The target was an endonuclease domain-containing protein from Streptomyces.

Target sequence: MYWCTCCQQELPLSDFRVDGQRGLPRSQCRLCAGIDLRAAKHQRSFIEILRLFKHQGFKCALCPVVHEHENGLHLDHDHKCCPNKGESCGKCIRGLLCWGCNAGAIPWYERIRGVHLPYEPLESYLDRPPALVIGLITRDA

Starting nanobody, numbered sequentially along the chain: EVQLVESGGGLVQAGESLRLSCAASGSSGSFLAMGWYRQPPGKQREGVAAILNYYIKLYAESVKGRFAISKANAKNTVYLQMNSLRPEDTAVYYCKVLDDGKEYWGQGTQVTVSS

Here is the predicted structure of the unmutated complex.
């Protein structure tokens, strides 16, 4: 069991990234380190990203299954605003998605949106994503 | 290089069933989005069904309740079970897959439904 300095819990070694040269776990667990990384990449604070996680119950916004083995949840954003993968201005973030929804469902659906095969849960997510619902972003006209 | 192998088309009478298959290969990915389009004679290509992230199933209104899409994840193969076929289902059916943000299309398979 090893101590996470961020969430202040004793966790198994498997919850930590290990320094390859020293064989020692890092001071933060994977979850906390992941929140920090997302916050940095999307110009947001740790607390703001944690609020998004808590709002979604630590689950993908589109599917009921938690995909812990897929390296957790990915922070989706509008690529028309910020085209780079994994980073953004922070004003175009939408929600936390498992890898399959983020890399498969959203890219497929956005290409066909308004032309083919509407699907209400995806329409609802794209129209009012979790980040909008909790006030992290706005959509002023 | 992504390759798609389609099969299962043919000529059938109205009310009968067909099952289309599309096997995808040539990527290190899992092909998280796969689906079927069709092009009826003299018309534009239209979406028929898609399966996204193993569980989201999309269907055109005209085929709901008659067609069922499924995927064998270990084989990266998508299936379209077409029941209660009608003459208006006559078309060339195309498999489409998404891999690393890029679309790939099959060569198409003919489905002909006679009255």
């Amino acid at each position: 069991m090893y101590w996470c300095t961020c969430c202040q819990q004793e966790l198994p070694l498997s919850d930590f990234r290990v320094d390859g040269q020293r064989g020692l776990p890092r001071s933060q667990c994977r979850l906390c380190a992941g929140i920090d990384l997302r916050a940095a990449k999307h110009q947001r604070s740790f607390i703001e990203i944690l609020r998004l996680f808590k709002h979604q119950g630590f689950k993908c916004a589109l599917c009921p299954v938690v995909h812990e083995h897929e390296n957790g949840l990915h922070l989706d954003h509008d690529h028309k605003c910020c085209p780079n993968k994994g980073e953004s201005c922070g004003k175009c973030i939408r929600g936390l998605l498992c890898w399959g929804c983020n890399a498969g469902a959203i890219p497929w659906y956005e290409r066909i949106r308004g032309v083919h095969l509407p699907y209400e849960p995806l329409e609802s997510y794209l129209d009012r994503p979790p980040a909008l619902v909790i006030g992290l972003i706005t959509r002023d006209a | 290089e992504v390759q798609l192998v389609e099969s299962g088309g043919g000529l059938v009478q109205a009310g009968e069933s067909l099952r289309l298959s599309c096997a995808a290969s040539g990527s290190s990915g899992s092909f998280l989005a796969m689906g079927w389009y069709r092009q009826p004679p003299g018309k534009q290509r239209e979406g028929v069904a898609a399966i996204l992230n193993y569980y989201i199933k999309l269907y055109a209104e005209s085929v709901k309740g008659r067609f069922a899409i499924s995927k064998a994840n270990a084989k990266n193969t998508v299936y379209l079970q077409m029941n209660s076929l009608r003459p208006e289902d006559t078309a060339v059916y195309y498999c489409k897959v998404l891999d690393d943000g890029k679309e790939y299309w099959g060569q198409g398979t003919q489905v002909t439904v006679s009255s």

All structures and outcomes here were predicted by a model, and none was tested experimentally.

The first variant made two substitutions in the binder's CDR2, L52->F and L58->Y. L52 had rested on target A105 and W108, and L58 on target Y109, L117 and Y119. Computed binding fell sharply. No reliable pose emerged, perhaps because the aromatic rings needed more room than the leucines had.

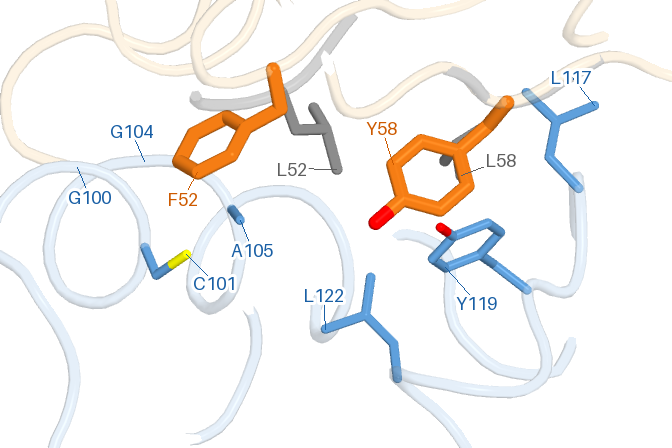
L52->F and L58->Y overlaid on the parent pose near target A105, L117 and Y119, with old side chains gray, new ones orange and target residues blue. Dashes in these pictures mark polar contacts in a single prediction; the text goes by what most predictions agree on, which may be fewer bonds.

Next came S30->R and Y55->N. S30 had grazed target W99, while Y55 lay against target C63 and hydrogen-bonded to the backbone of L62 and C63. The calculation strongly disfavored the pair. Despite a few contacts gained elsewhere, neither new residue held on to the target, suggesting that the tyrosine's reach mattered.

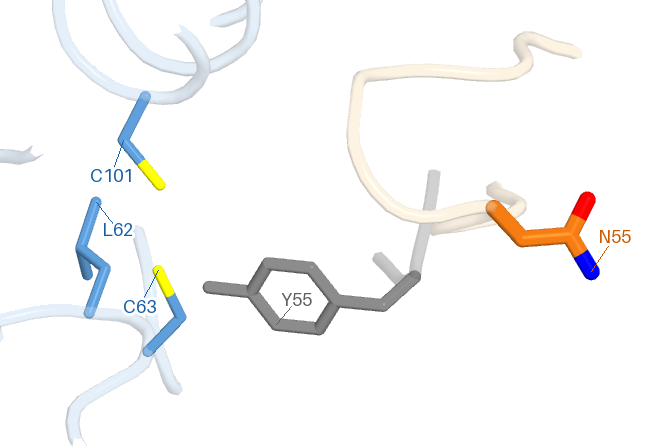
Y55->N beside target L62, C63 and C101.

Y55->L replaced the same tyrosine, together with I56->S at a residue that had touched target Y119. This variant badly underperformed in silico. It could not be placed with confidence, plausibly because two adjacent contact residues had shrunk at once.

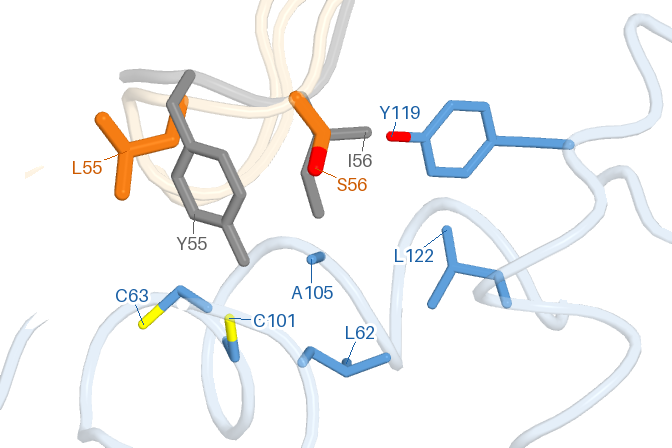
Y55->L and I56->S overlaid on the parent pose near target C63 and Y119.

K57->V and K96->R changed two lysines, the first brushing target Y119 and the second, in CDR3, lying on target W108. Computed binding was about level, and the parent sequence stayed. V57 made no lasting contact. R96 kept W108 but sat near the positive target R111, a repulsion that may have offset packing gained elsewhere.

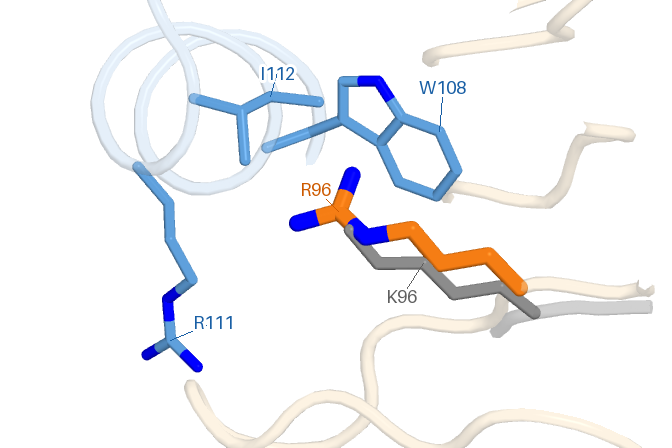
K96->R beside target W108, R111 and I112.

Another variant combined M34->L, at the fringe of target W108, with N53->D, where the asparagine had met target G100 and C101. Computed binding went down. L34 remained marginal and D53 kept only G100, so a negative charge may have suited this uncharged patch poorly.

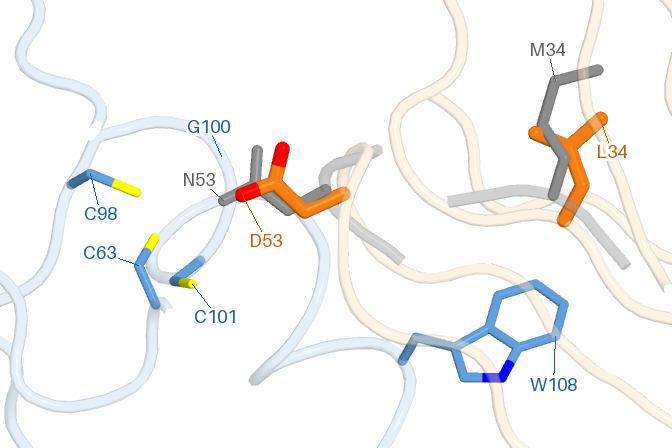
N53->D and M34->L with target G100, C101 and W108.

N53->I revisited that asparagine, alongside E103->D, which shortened a glutamate salt-bridged to target R111. The variant underperformed in silico. Both new residues kept their partners, leaving no clear explanation, although binder A33 lost target G104 and binder Y55 lost its hydrogen bond to target L62.

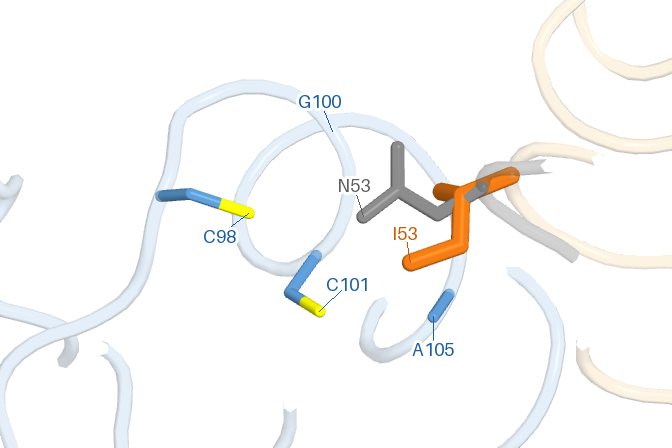
N53->I near target G100, C101 and A105.

N53->T was then paired with A33->P in CDR1, where the alanine had sat against target G104 and W108. The calculation favored this variant, and it became the parent sequence. P33 and T53 kept the same partners, while binder L32 left target W99 and G100 and binder Y55 lost its bond to target L62. The contacts alone did not explain the gain. Proline may have stiffened the loop, or compact threonine may have fitted well against the target helix.

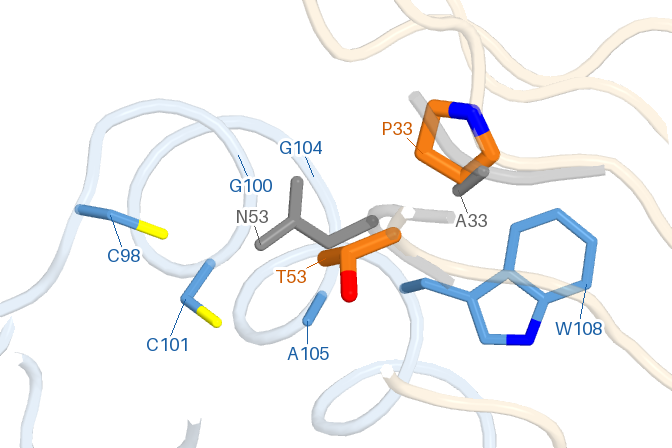
A33->P and N53->T with target G100, C101, G104 and W108.

On that background came S30->T and Y54->E. S30 had been leaning on target W99, and Y54 had no regular partner. Computed binding went up, and both substitutions joined the parent sequence. T30 only skimmed W99 and E54 made no steady contact, so any benefit was probably indirect, perhaps through loop shape or overall charge.

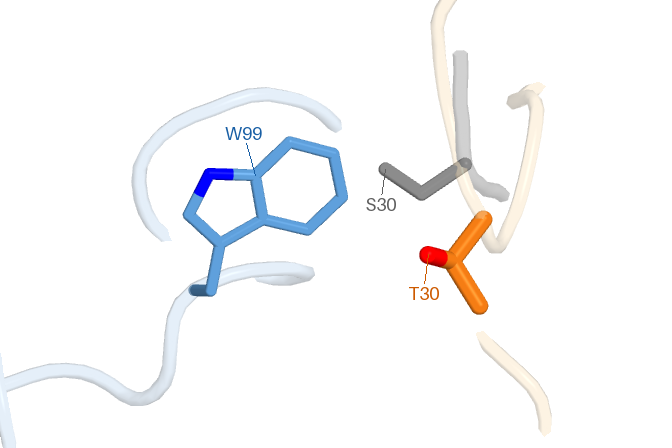
S30->T beside target W99.

G29->R and K102->V altered two binder positions with no consistent hold on the target. The result was a tie in silico, and neither was kept. R29 found no partner and V102 only grazed target R111, consistent with both lying outside the main interface.

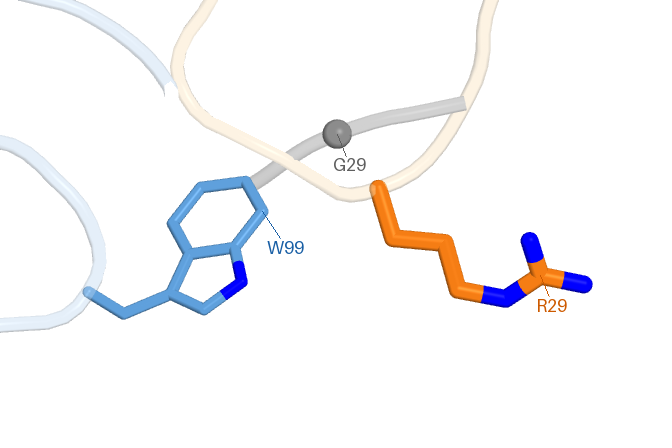
G29->R with target W99.

G29->R appeared again with F31->N, which removed a ring in faint contact with target W99. Computed binding hardly moved, leaving the parent sequence in place. Both new residues merely brushed W99, so little seemed to depend on them.

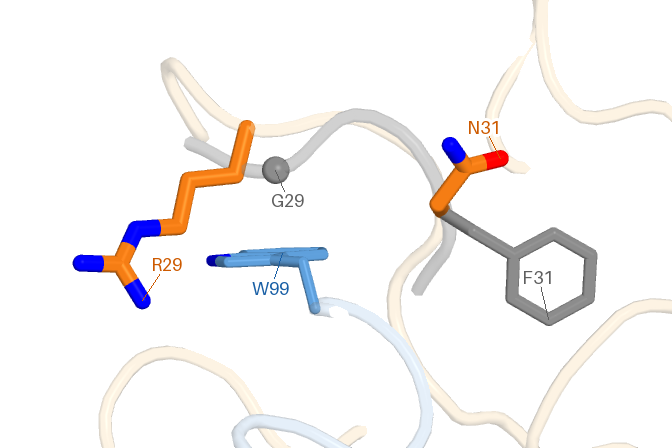
G29->R and F31->N near target W99.

The same F31->N was next combined with T53->I, at the threonine resting on target G100 and C101. Computed binding dropped steeply. N31 now lay against target W99, while I53 kept only G100. Since F31->N had been tolerated in the previous pairing, the bulkier, wholly nonpolar isoleucine was the likelier cause.

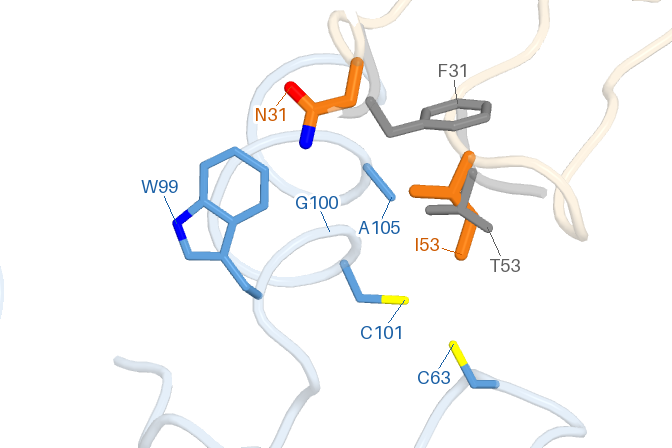
T53->I and F31->N with target W99, G100 and C101.

In CDR3, K96->R changed the lysine on target W108, and D100->N neutralized an aspartate salt-bridged to target K85. The calculation disfavored the pair. R96 again sat on W108 near target R111, N100 scarcely reached K85, and binder E103 lost its bridge to R111. With K96->R tolerated earlier, the missing salt bridges offered the best explanation.

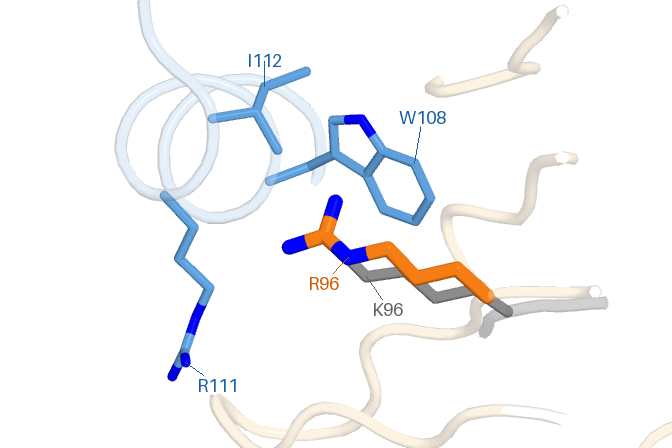
K96->R among target W108, R111 and I112.

K57->M and K96->W returned to the lysines that grazed target Y119 and lay on target W108. This variant underperformed in silico. M57 had no steady partner and W96 kept W108, but binder L98 lost target P107 and binder D100 lost its bridge to target K85. The large ring may have displaced its CDR3 neighbors.

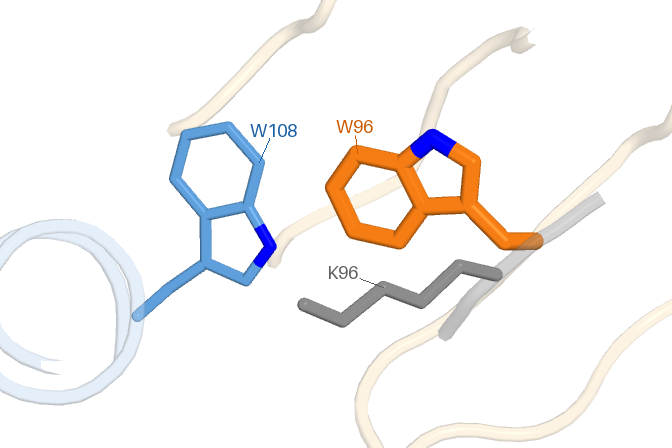
K96->W beside target W108.

L52->S shrank the leucine on target A105 and W108, while Y59->L changed a residue just touching target L117. The calculation heavily disfavored them. No dependable pose was found, and the loss of nonpolar packing at position 52 seemed the likelier reason.

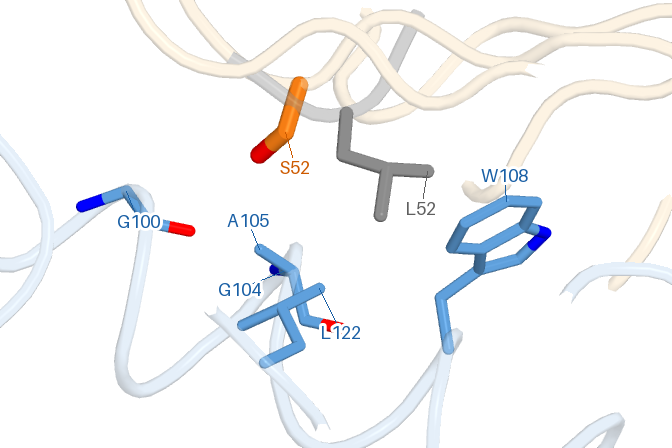
L52->S near target G104, A105 and W108.

L52->I and K96->I put isoleucine at two binder positions that had both contacted target W108. Computed binding declined. I52 kept the leucine's partners and I96 added target I112, but binder L58 lost target Y109 and binder E103 lost its bridge to target R111. The extra nonpolar contact apparently did not make up for those losses.

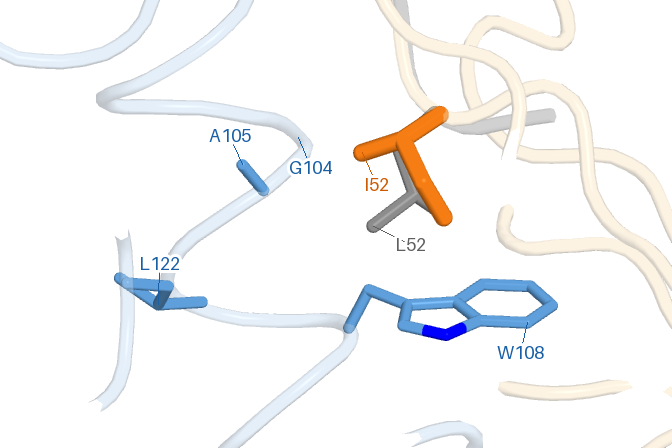
L52->I with target A105, W108 and L122.

Y55->V came with G101->F. In this parent sequence Y55 covered target C63, P64 and V65, and binder G101 made a backbone hydrogen bond to target R111. The variant underperformed in silico. F101 kept that bond and added target K85 and P107, but V55 reached only P64, suggesting that valine was too short for this target loop.

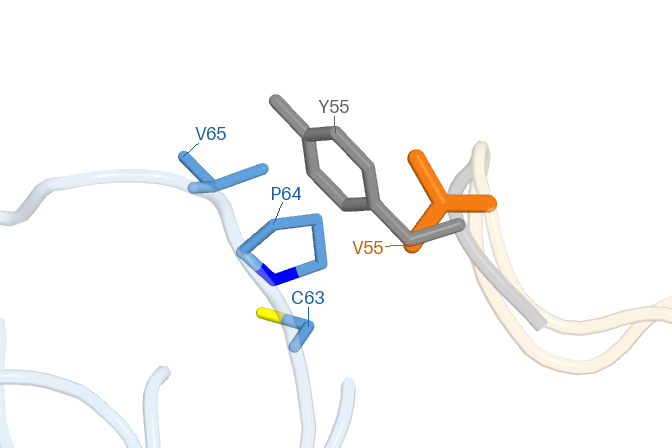
Y55->V beside target C63, P64 and V65.

In CDR1, P33->V replaced the proline on target G104 and W108, and G35->M added a side chain at the edge of W108. Computed binding plunged. The model gave no trustworthy pose, leaving crowding around the tryptophan or a looser loop as possible causes.

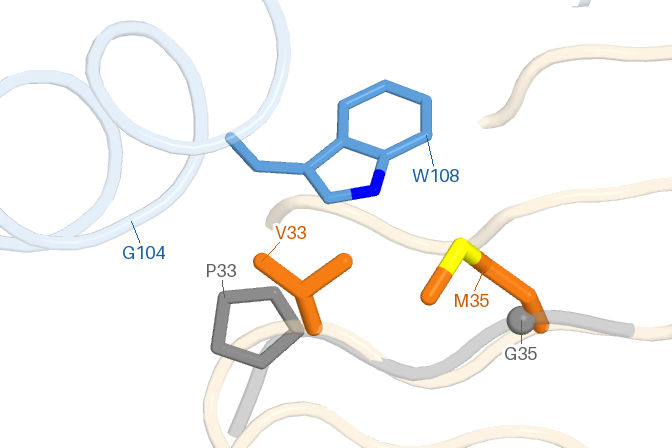
P33->V and G35->M with target G104 and W108.

T30->L and Y55->L changed the threonine skimming target W99 and the tyrosine covering target C63, P64 and V65. The pair was strongly disfavored by the calculation. L30 had no stable contact and L55 lost V65, again hinting that a smaller side chain could not stand in for the ring.

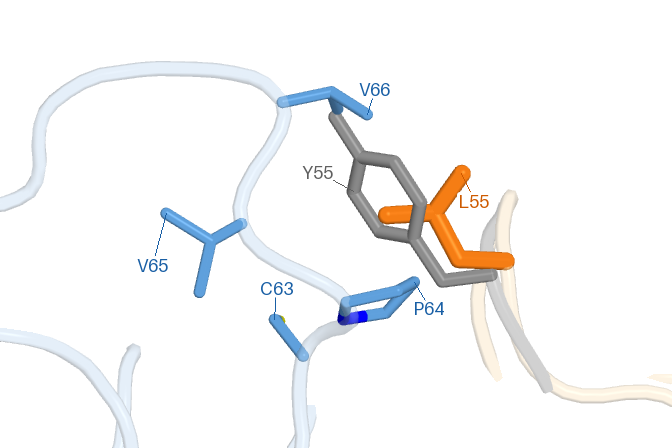
Y55->L near target C63, P64 and V65.

The best design carried S30->T, A33->P, N53->T and Y54->E. It far outperformed the starting nanobody in silico, and its interface was predicted with confidence.

Final sequence: EVQLVESGGGLVQAGESLRLSCAASGSSGTFLPMGWYRQPPGKQREGVAAILTEYIKLYAESVKGRFAISKANAKNTVYLQMNSLRPEDTAVYYCKVLDDGKEYWGQGTQVTVSS

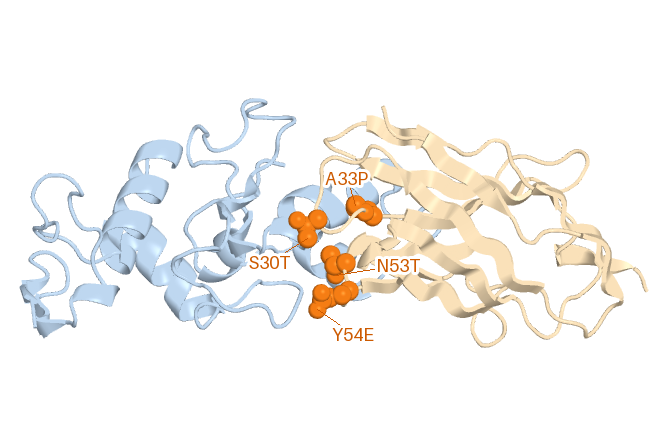
The final complex, with the target pale blue, the binder pale orange and the substituted side chains as orange spheres.

The predictions favored a binder that fitted closely around target W108, using P33, A50, L52, K96 and L98, with nonpolar binder residues I56 and L58 covering the patch around target Y119. Small, uncharged threonine at binder position 53 suited target G100 and C101, though its gain was inseparable from that of proline at 33. The peripheral T30 and E54 were likewise favored as a pair. Binder position 55 did best with tyrosine against the target loop from C63 to V65, and acidic residues at binder positions 100 and 103 matched target K85 and R111.

Because substitutions always came in pairs, the cautions were inferences too. The calculations argued against shrinking binder Y55, replacing L52, putting aspartate or isoleucine at 53, adding bulk around target W108, or trading the CDR3 salt bridges for more nonpolar contact.